Tuning a nanobody against Moorella biotin carboxyl carrier protein

The target is the biotin carboxyl carrier protein of Moorella acetyl-CoA carboxylase: MKRHFQVTVNGETFNVEVEELGRGFDYLQPVIKNQSKKSTFIYHNDIPNQRPHMPQNDFTVTAPLPGTVVDVWVKPGQKVSQGQVLLIIEAMKMENEIQAPFDGVVHEIMVQAGSSVTGGQPLVRLGH

The starting binder is a 112-residue nanobody: EVQLVESGGGLVQAGGSLRLSCVASGIIDIDYPMAWYRQPPGNERDWVATIKNDRTLAADSVKGRFTVSRDNAKNTLYLQMNSLEPEDTATYYCWDEEYDIWGQGTLVTVSS

Computed backbone of the complex, before any changes:
């Protein structure tokens, strides 16, 4: 079921088409006749910030900076405590301990000793 | 089959020291980590310290107070606990990564 709204933002009027998720078709034509100079989804961010609850329980621990993995101290399937060291990265001649941000289980290790990593690179995927 | 047996727990006053031992009944490969965990009364089991080869890591809450070590000739993992605090009261467990096995635990009680 689709609903059409006429919405005014900053003095500019848009035709917005809203469709409730859960009908059978996932593709939705945006309102093409009004490809105004603005993206239209300002409303979605405001109203239904669909709250994620906790998204599926996986969290990806990433490298805080570029470096080389010195060693990995955990294995897939291992239960870890918050603050437990998962692996160590050497950057700028300093070792950086990469710690678990919460109690969880190691689901995947995406690097190995000797790996070069960039800042933000995924290292370990944890679940609750 | 490898089994782990912890010992050395007991009652100690705050500020005191205690050394825990964990004896393995079989061959342990030092390339795999061994670790100490503890479970305070009514709480989840928390990581304390790990040894892998000749390198050790410890939880921030015990750094400088607890030291893990290993005597490979005796297949024994040690935890030296100094400057004990009542918050260190817990059952301490030894864990071996290679076999993914735990000991039965040894109780440490720190009183004021």
């Amino acid at each position: 079921m689709k609903r059409h709204f006429q919405v005014t933002v900053n003095g500019e009027t848009f035709n917005v088409e809203v469709e409730e998720l859960g009908r059978g078709f996932d593709y939705l034509q945006p309102v093409i006749k009004n490809q105004s100079k603005k993206s239209t989804f300002i409303y979605h961010n405001d109203i239904p910030n669909q709250r994620p609850h906790m998204p599926q329980n996986d969290f990806t621990v990433t490298a805080p900076l570029p470096g080389t993995v010195v060693d990995v101290w955990v294995k897939p399937g291992q239960k870890v405590s918050q603050g437990q060291v998962l692996l160590i990265i050497e950057a700028m001649k300093m070792e950086n301990e990469i710690q678990a941000p919460f109690d969880g289980v190691v689901h995947e290790i995406m690097v190995q000793a000797g790996s070069s990593v960039t800042g933000g690179q995924p290292l370990v995927r944890l679940g609750h | 089959e490898v089994q782990l047996v912890e010992s050395g727990g007991g009652l100690v006053q705050a500020g005191g020291s205690l050394r825990l031992s964990c004896v393995a009944s079989g061959i342990i490969d030092i390339d795999y980590p061994m670790a100490w965990y503890r479970q305070p009364p009514g709480n989840e089991r928390d990581w304390v310290a790990t040894i892998k080869n000749d390198r050790t890591l410890a939880a921030d809450s015990v750094k400088g107070r607890f030291t893990v070590s290993r005597d490979n000739a005796k297949n024994t993992l040690y935890l030296q606990m100094n400057s004990l605090e009542p918050e260190d009261t817990a059952t301490y467990y030894c864990w071996d990564e290679e076999y993914d096995i735990w000991g039965q635990g040894t109780l440490v009680t720190v009183s004021s």

The site spans strands and loops of the target, where Trp73, Val85 and Ile88 offer nonpolar surface. The target's Asp71, Glu95, Glu97 and Lys75 supply charges, and its Gln78, Ser81 and Gln84 offer hydrogen bonds. Below, residues belong to the binder unless assigned to the target, and numbering is sequential rather than by an antibody scheme. Every structure and binding change here is computed, and none is confirmed by measurement.

The first trial is P33D+R55Y+L57Y. Pro33 in CDR1 grazes target Trp73. In CDR2, Arg55 lies against that ring and forms a salt bridge with target Glu95, while Leu57 touches target Trp73 and Val85. Is the variant likely to gain or lose affinity? It is predicted to lose a great deal, and the starting design stays. No reliable bound arrangement emerges. Losing the salt bridge or crowding the ring could be responsible, but the mutations cannot be judged separately.

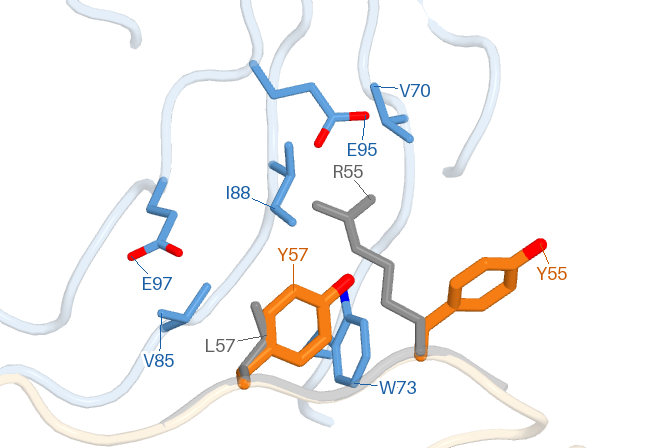
L57Y and R55Y are overlaid on the earlier pose near target Trp73, Val85 and Glu95, with old side chains gray, new ones orange and target residues blue. In every panel, a dashed line is a polar contact in that particular model; the text goes by what most predictions agree on, which may be fewer bonds.

Next comes E97L in CDR3, where Glu97 rests against target Lys75 and makes a backbone hydrogen bond to it. Is this a better, worse or equivalent binder? It is predicted to be far worse, with no dependable pose, and is dropped. Leucine keeps the backbone but cannot pair with a charge, which suggests that this spot needs a polar side chain.

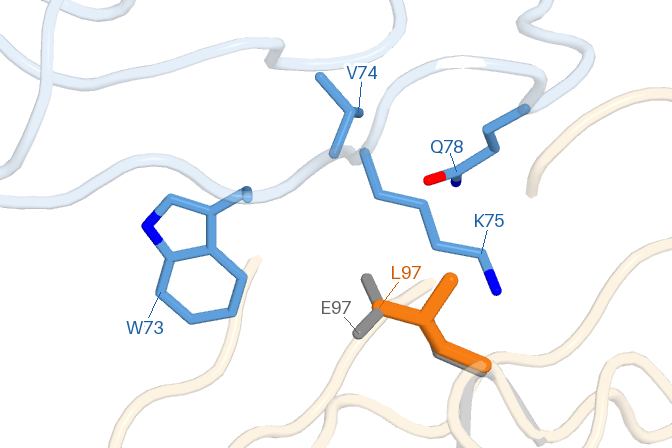
E97L is overlaid on the earlier pose beside target Trp73, Lys75 and Gln78.

L57Y+W95T+E97D changes Leu57 and Glu97 again, along with CDR3's Trp95, which leans on target Gln78. What is it likely to do to binding? It likely weakens it severely, and is set aside. The variant cannot be placed with confidence. Shorter CDR3 side chains may miss their partners, or tyrosine may fit poorly at 57.

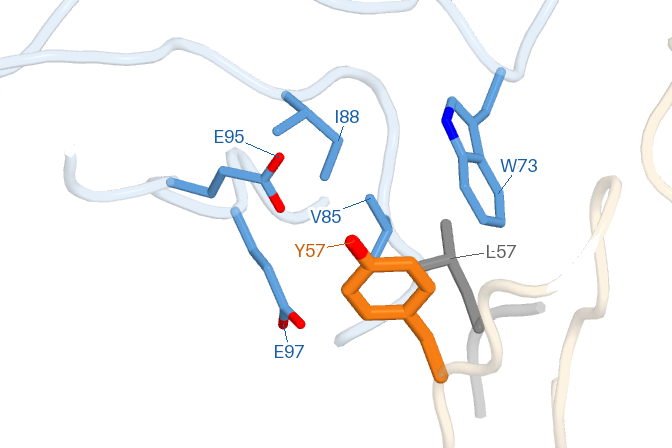
L57Y is shown with target Trp73, Val85 and Ile88.

T50M lengthens a CDR2 residue that touches target Trp73. Does it give better affinity than the best design so far? No, predicted affinity is poorer, so threonine stays. Met50 reaches target Trp73 and Val85, and Pro33 settles against the ring. These contacts look helpful and do not explain the loss.

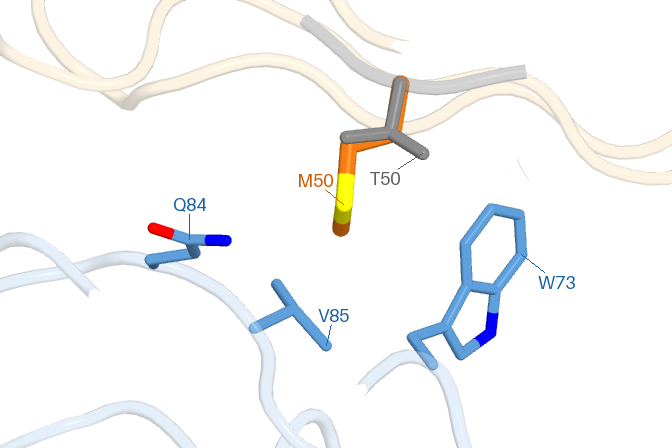
T50M is shown with target Trp73, Gln84 and Val85.

I30V+E97Q alters Ile30, a CDR1 residue with no lasting target contact, and neutralizes Glu97 beside target Lys75. Does the binder attach better than before? Yes, it is predicted to, and this becomes the best design so far. Gln97 keeps the old contacts and adds hydrogen bonds to target Gln78 and the backbone of target Trp73. Asp60 also no longer sits near the like charge of target Glu97. An amide can donate hydrogen bonds where a carboxylate cannot, a plausible reason for the gain, although Val30, still off the interface, may contribute.

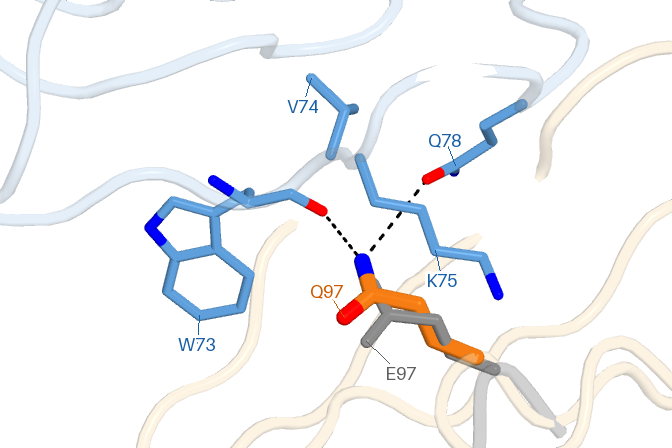
E97Q is shown with target Trp73, Lys75 and Gln78.

P33A+L57I replaces the proline that grazes target Trp73 and reshapes the leucine on target Trp73 and Val85. Should affinity rise or fall? It is predicted to fall, and neither mutation is kept. Ile57 retains those partners, but Ala33 makes no steady contact and Asp60 is again near target Glu97. A looser CDR1 or isoleucine's different branching may disturb the fit.

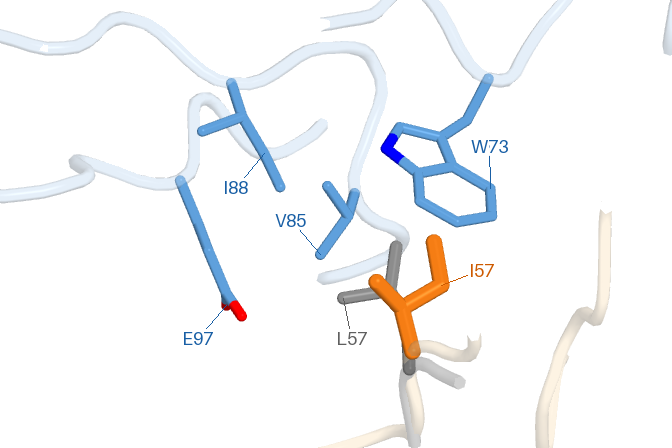
L57I is shown with target Trp73, Val85, Ile88 and Glu97.

K52L replaces a CDR2 lysine that touches target Trp73, forms a salt bridge with target Asp71 and hydrogen bonds to the backbone of target Val72. Is the result better, worse or equivalent? It is computed to be a much worse binder, without a convincing pose, so Lys52 stays. The likely cause is that leucine cannot make those polar interactions.

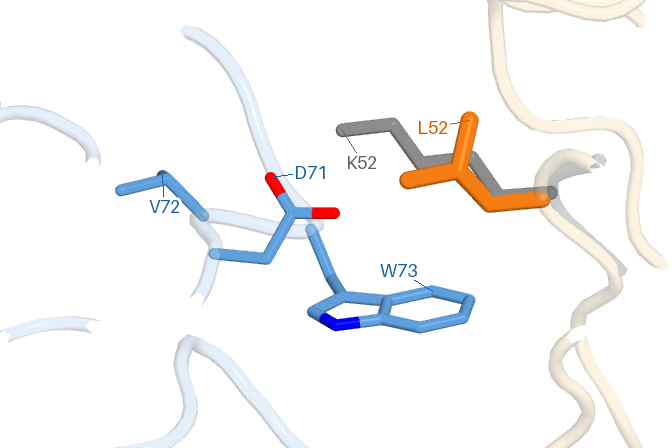
K52L is overlaid on the earlier pose beside target Asp71, Val72 and Trp73.

K52R offers the same partners a different positive side chain. What is that likely to do to binding? It likely diminishes it sharply, again leaving no trustworthy pose, and is discarded. Charge alone seems insufficient: arginine's broad, flat tip may not fit where lysine's compact amine does.

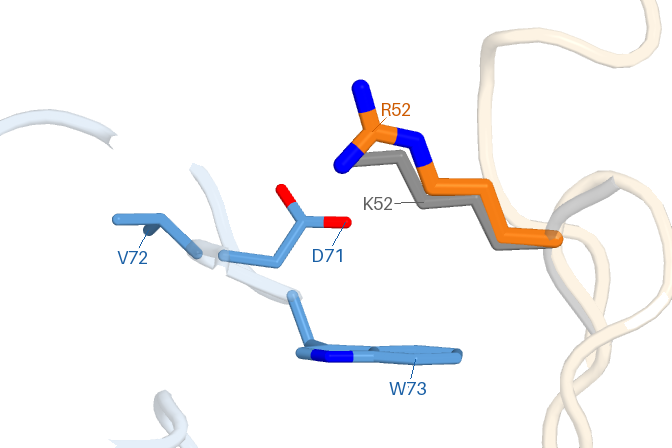
K52R is overlaid on the earlier pose beside target Asp71, Val72 and Trp73.

K52V+W95Q+Q97L changes that lysine, the tryptophan on target Gln78, and the glutamine bonded to target Trp73, Lys75 and Gln78. Does it beat the best design so far? No, expected affinity is far poorer, and it is dropped. No clear bound structure emerges. Losing polar groups at 52 and 97 would fit the earlier results, while the effect of W95Q remains unknown.

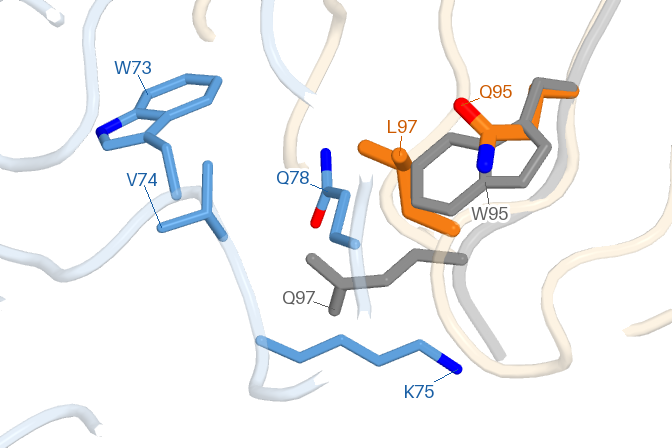
Q97L and W95Q are overlaid on the earlier pose near target Trp73, Lys75 and Gln78.

I51V trims a CDR2 residue that only brushes target Trp73. Would you say the binder now attaches better? No, it is predicted to attach about as before, and Ile51 stays. Valine makes the same glancing contact, so the missing methyl group probably matters little.

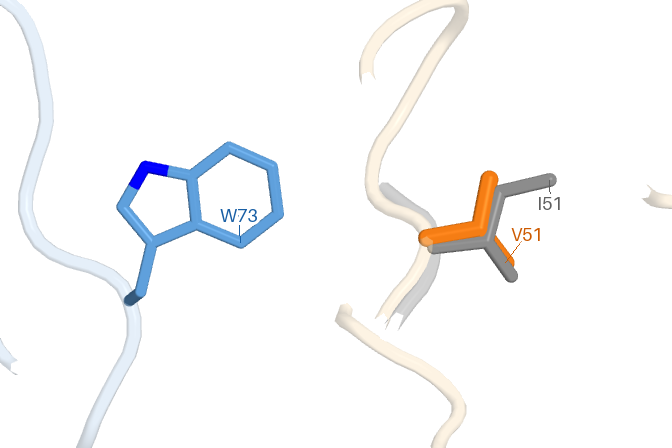
I51V is shown with target Trp73.

T50M is now tried on the design carrying I30V+E97Q, where Thr50 still touches target Trp73. Is it likely to gain or lose affinity? It is likely to gain, and becomes the best design so far. Met50 and Pro33 lie against the ring, Trp47 meets target Val85, and Leu57 reaches target Ile88. Since this mutation fared worse earlier, its value appears to depend on context, perhaps on how Gln97 seats the binder.

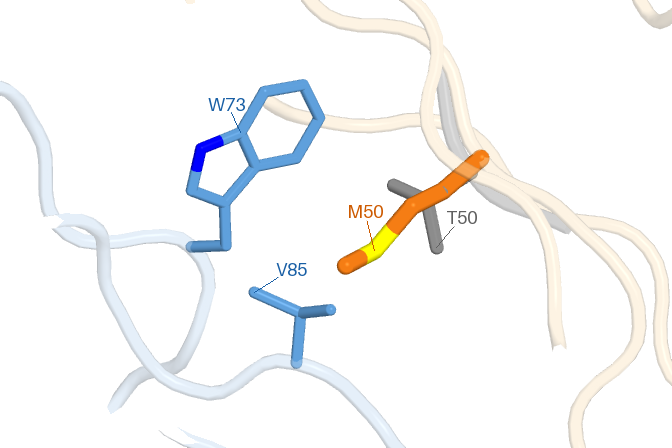
T50M is shown with target Trp73 and Val85.

M50T+Y99S restores threonine against target Trp73 and shrinks Tyr99, a CDR3 residue with no regular target contact. Is this binder better, worse or equivalent? It is predicted to be worse, and is not kept. Thr50 still touches the ring, but Trp47 loses target Val85 and Leu57 loses target Ile88. That suggests methionine supports the neighboring packing, though Y99S may share the blame.

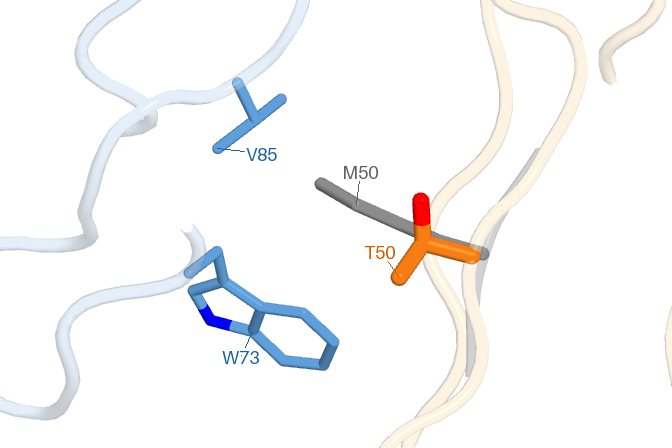
M50T is shown with target Trp73 and Val85.

L57I, alone this time, changes a leucine that now touches target Trp73, Val85 and Ile88. What should happen to binding? It is predicted to weaken greatly, so leucine stays. Ile57 misses target Ile88, and Trp47 loses its backbone hydrogen bond to target Ser81. Asp46 bonds to that serine instead and escapes the like charge of target Asp103, apparently without compensating. Branching nearer the backbone probably shifts the wider fit.

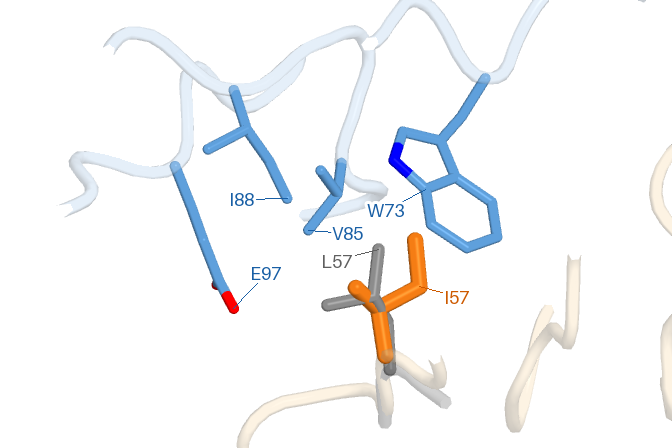
L57I is shown with target Trp73, Val85, Ile88 and Glu97.

R55K+Q97F changes the arginine spanning target Trp73 and Glu95 and the glutamine bonded to target Trp73, Lys75 and Gln78. Does affinity improve on the best design so far? No, it is computed to be far poorer, with no reliable pose, and the pair is dropped. Phenylalanine lacks glutamine's hydrogen-bonding amide, and lysine may cover the target's ring less well than arginine.

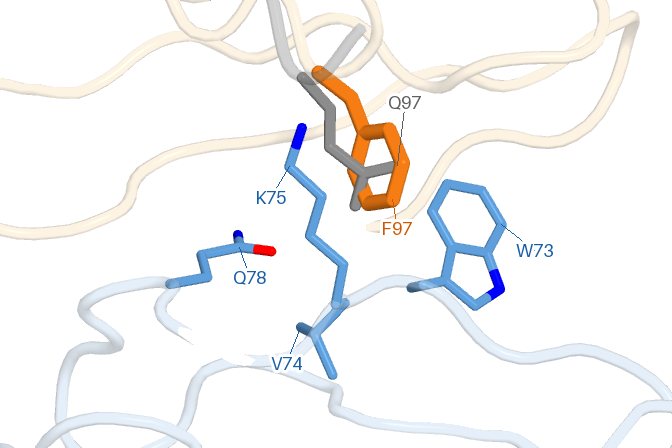
Q97F is shown with target Trp73, Lys75 and Gln78.

M50T+E98D+D100E removes the methionine on target Trp73 and swaps CDR3 acids that just skim target Lys75. Does the binder attach better afterward? No, it is modelled to attach about as before, so the Met50 design stays. Thr50 keeps touching the ring while Pro33 loses its packing there, and Asp98 remains marginal. The longer Glu100 forms a salt bridge with target Lys75, and Arg45 gains a backbone hydrogen bond to target Ser81. These gains may offset the loss of methionine.

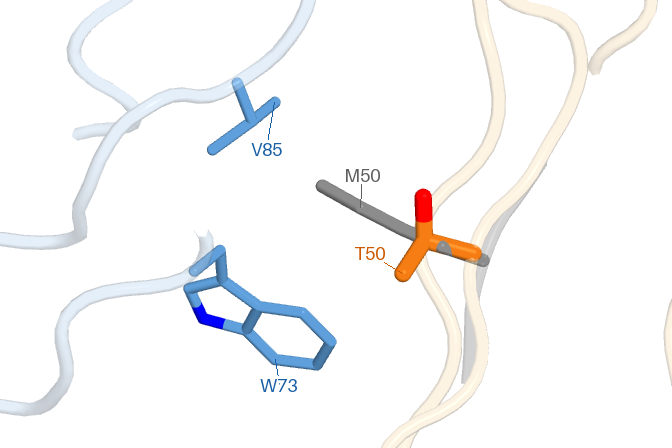
M50T is shown with target Trp73 and Val85.

In I51V+N53R+D100S, the old Ile51 brushes target Trp73, Asn53 in CDR2 has no steady partner, and Asp100 skims target Lys75. Is affinity likely to rise or fall? It is likely to rise, and these mutations are kept. Arg53 forms a salt bridge with target Asp71, Ser100 hydrogen bonds to target Lys75, and Val51 stays peripheral. Because I51V alone changed little earlier, the new polar contacts are the likelier cause, though their shares are unknown.

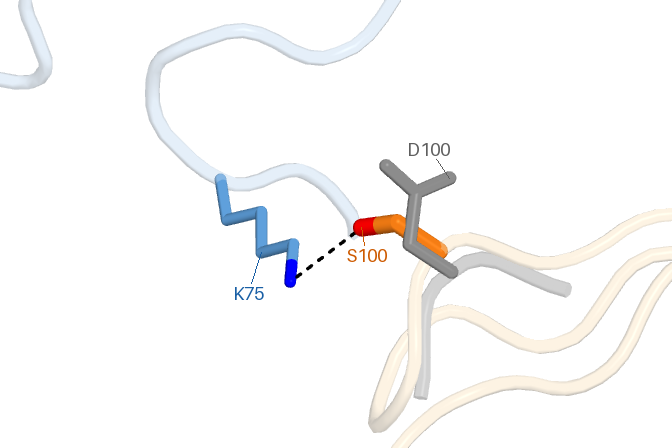
D100S is shown with target Lys75.

The best design overall carries I30V+T50M+I51V+N53R+E97Q+D100S and is predicted to bind far better than the start, with a confidently modelled interface: EVQLVESGGGLVQAGGSLRLSCVASGIIDVDYPMAWYRQPPGNERDWVAMVKRDRTLAADSVKGRFTVSRDNAKNTLYLQMNSLEPEDTATYYCWDQEYSIWGQGTLVTVSS

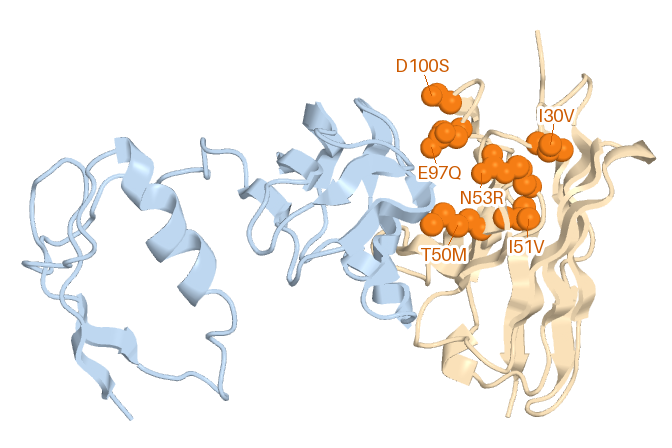
The final complex has the target in pale blue and the binder in pale orange, with side chains that differ from the start as orange spheres.

The predictions favor a binder that surrounds target Trp73 with Pro33, Met50, Lys52, Arg55 and Leu57, extending nonpolar contact to target Val85 and Ile88. Leucine suits position 57, while methionine at 50 helps only in the trial with I30V+E97Q already present. Tyr37, Trp47 and Lys63 add framework contacts that these trials leave untested.

Around that patch, they favor well-matched polar groups: lysine at 52 for target Asp71 and the backbone of target Val72, and glutamine at 97 for target Gln78 and the backbone of target Trp73. Arg53 and Arg55 facing the target's acids, Trp95 on target Gln78 and Ser100 beside target Lys75 also look suitable, though they are only tested in combinations. The predictions argue against hydrophobic residues at 52 or 97, and against assuming that similar side chains are interchangeable, since both K52R and L57I cost a great deal of predicted affinity.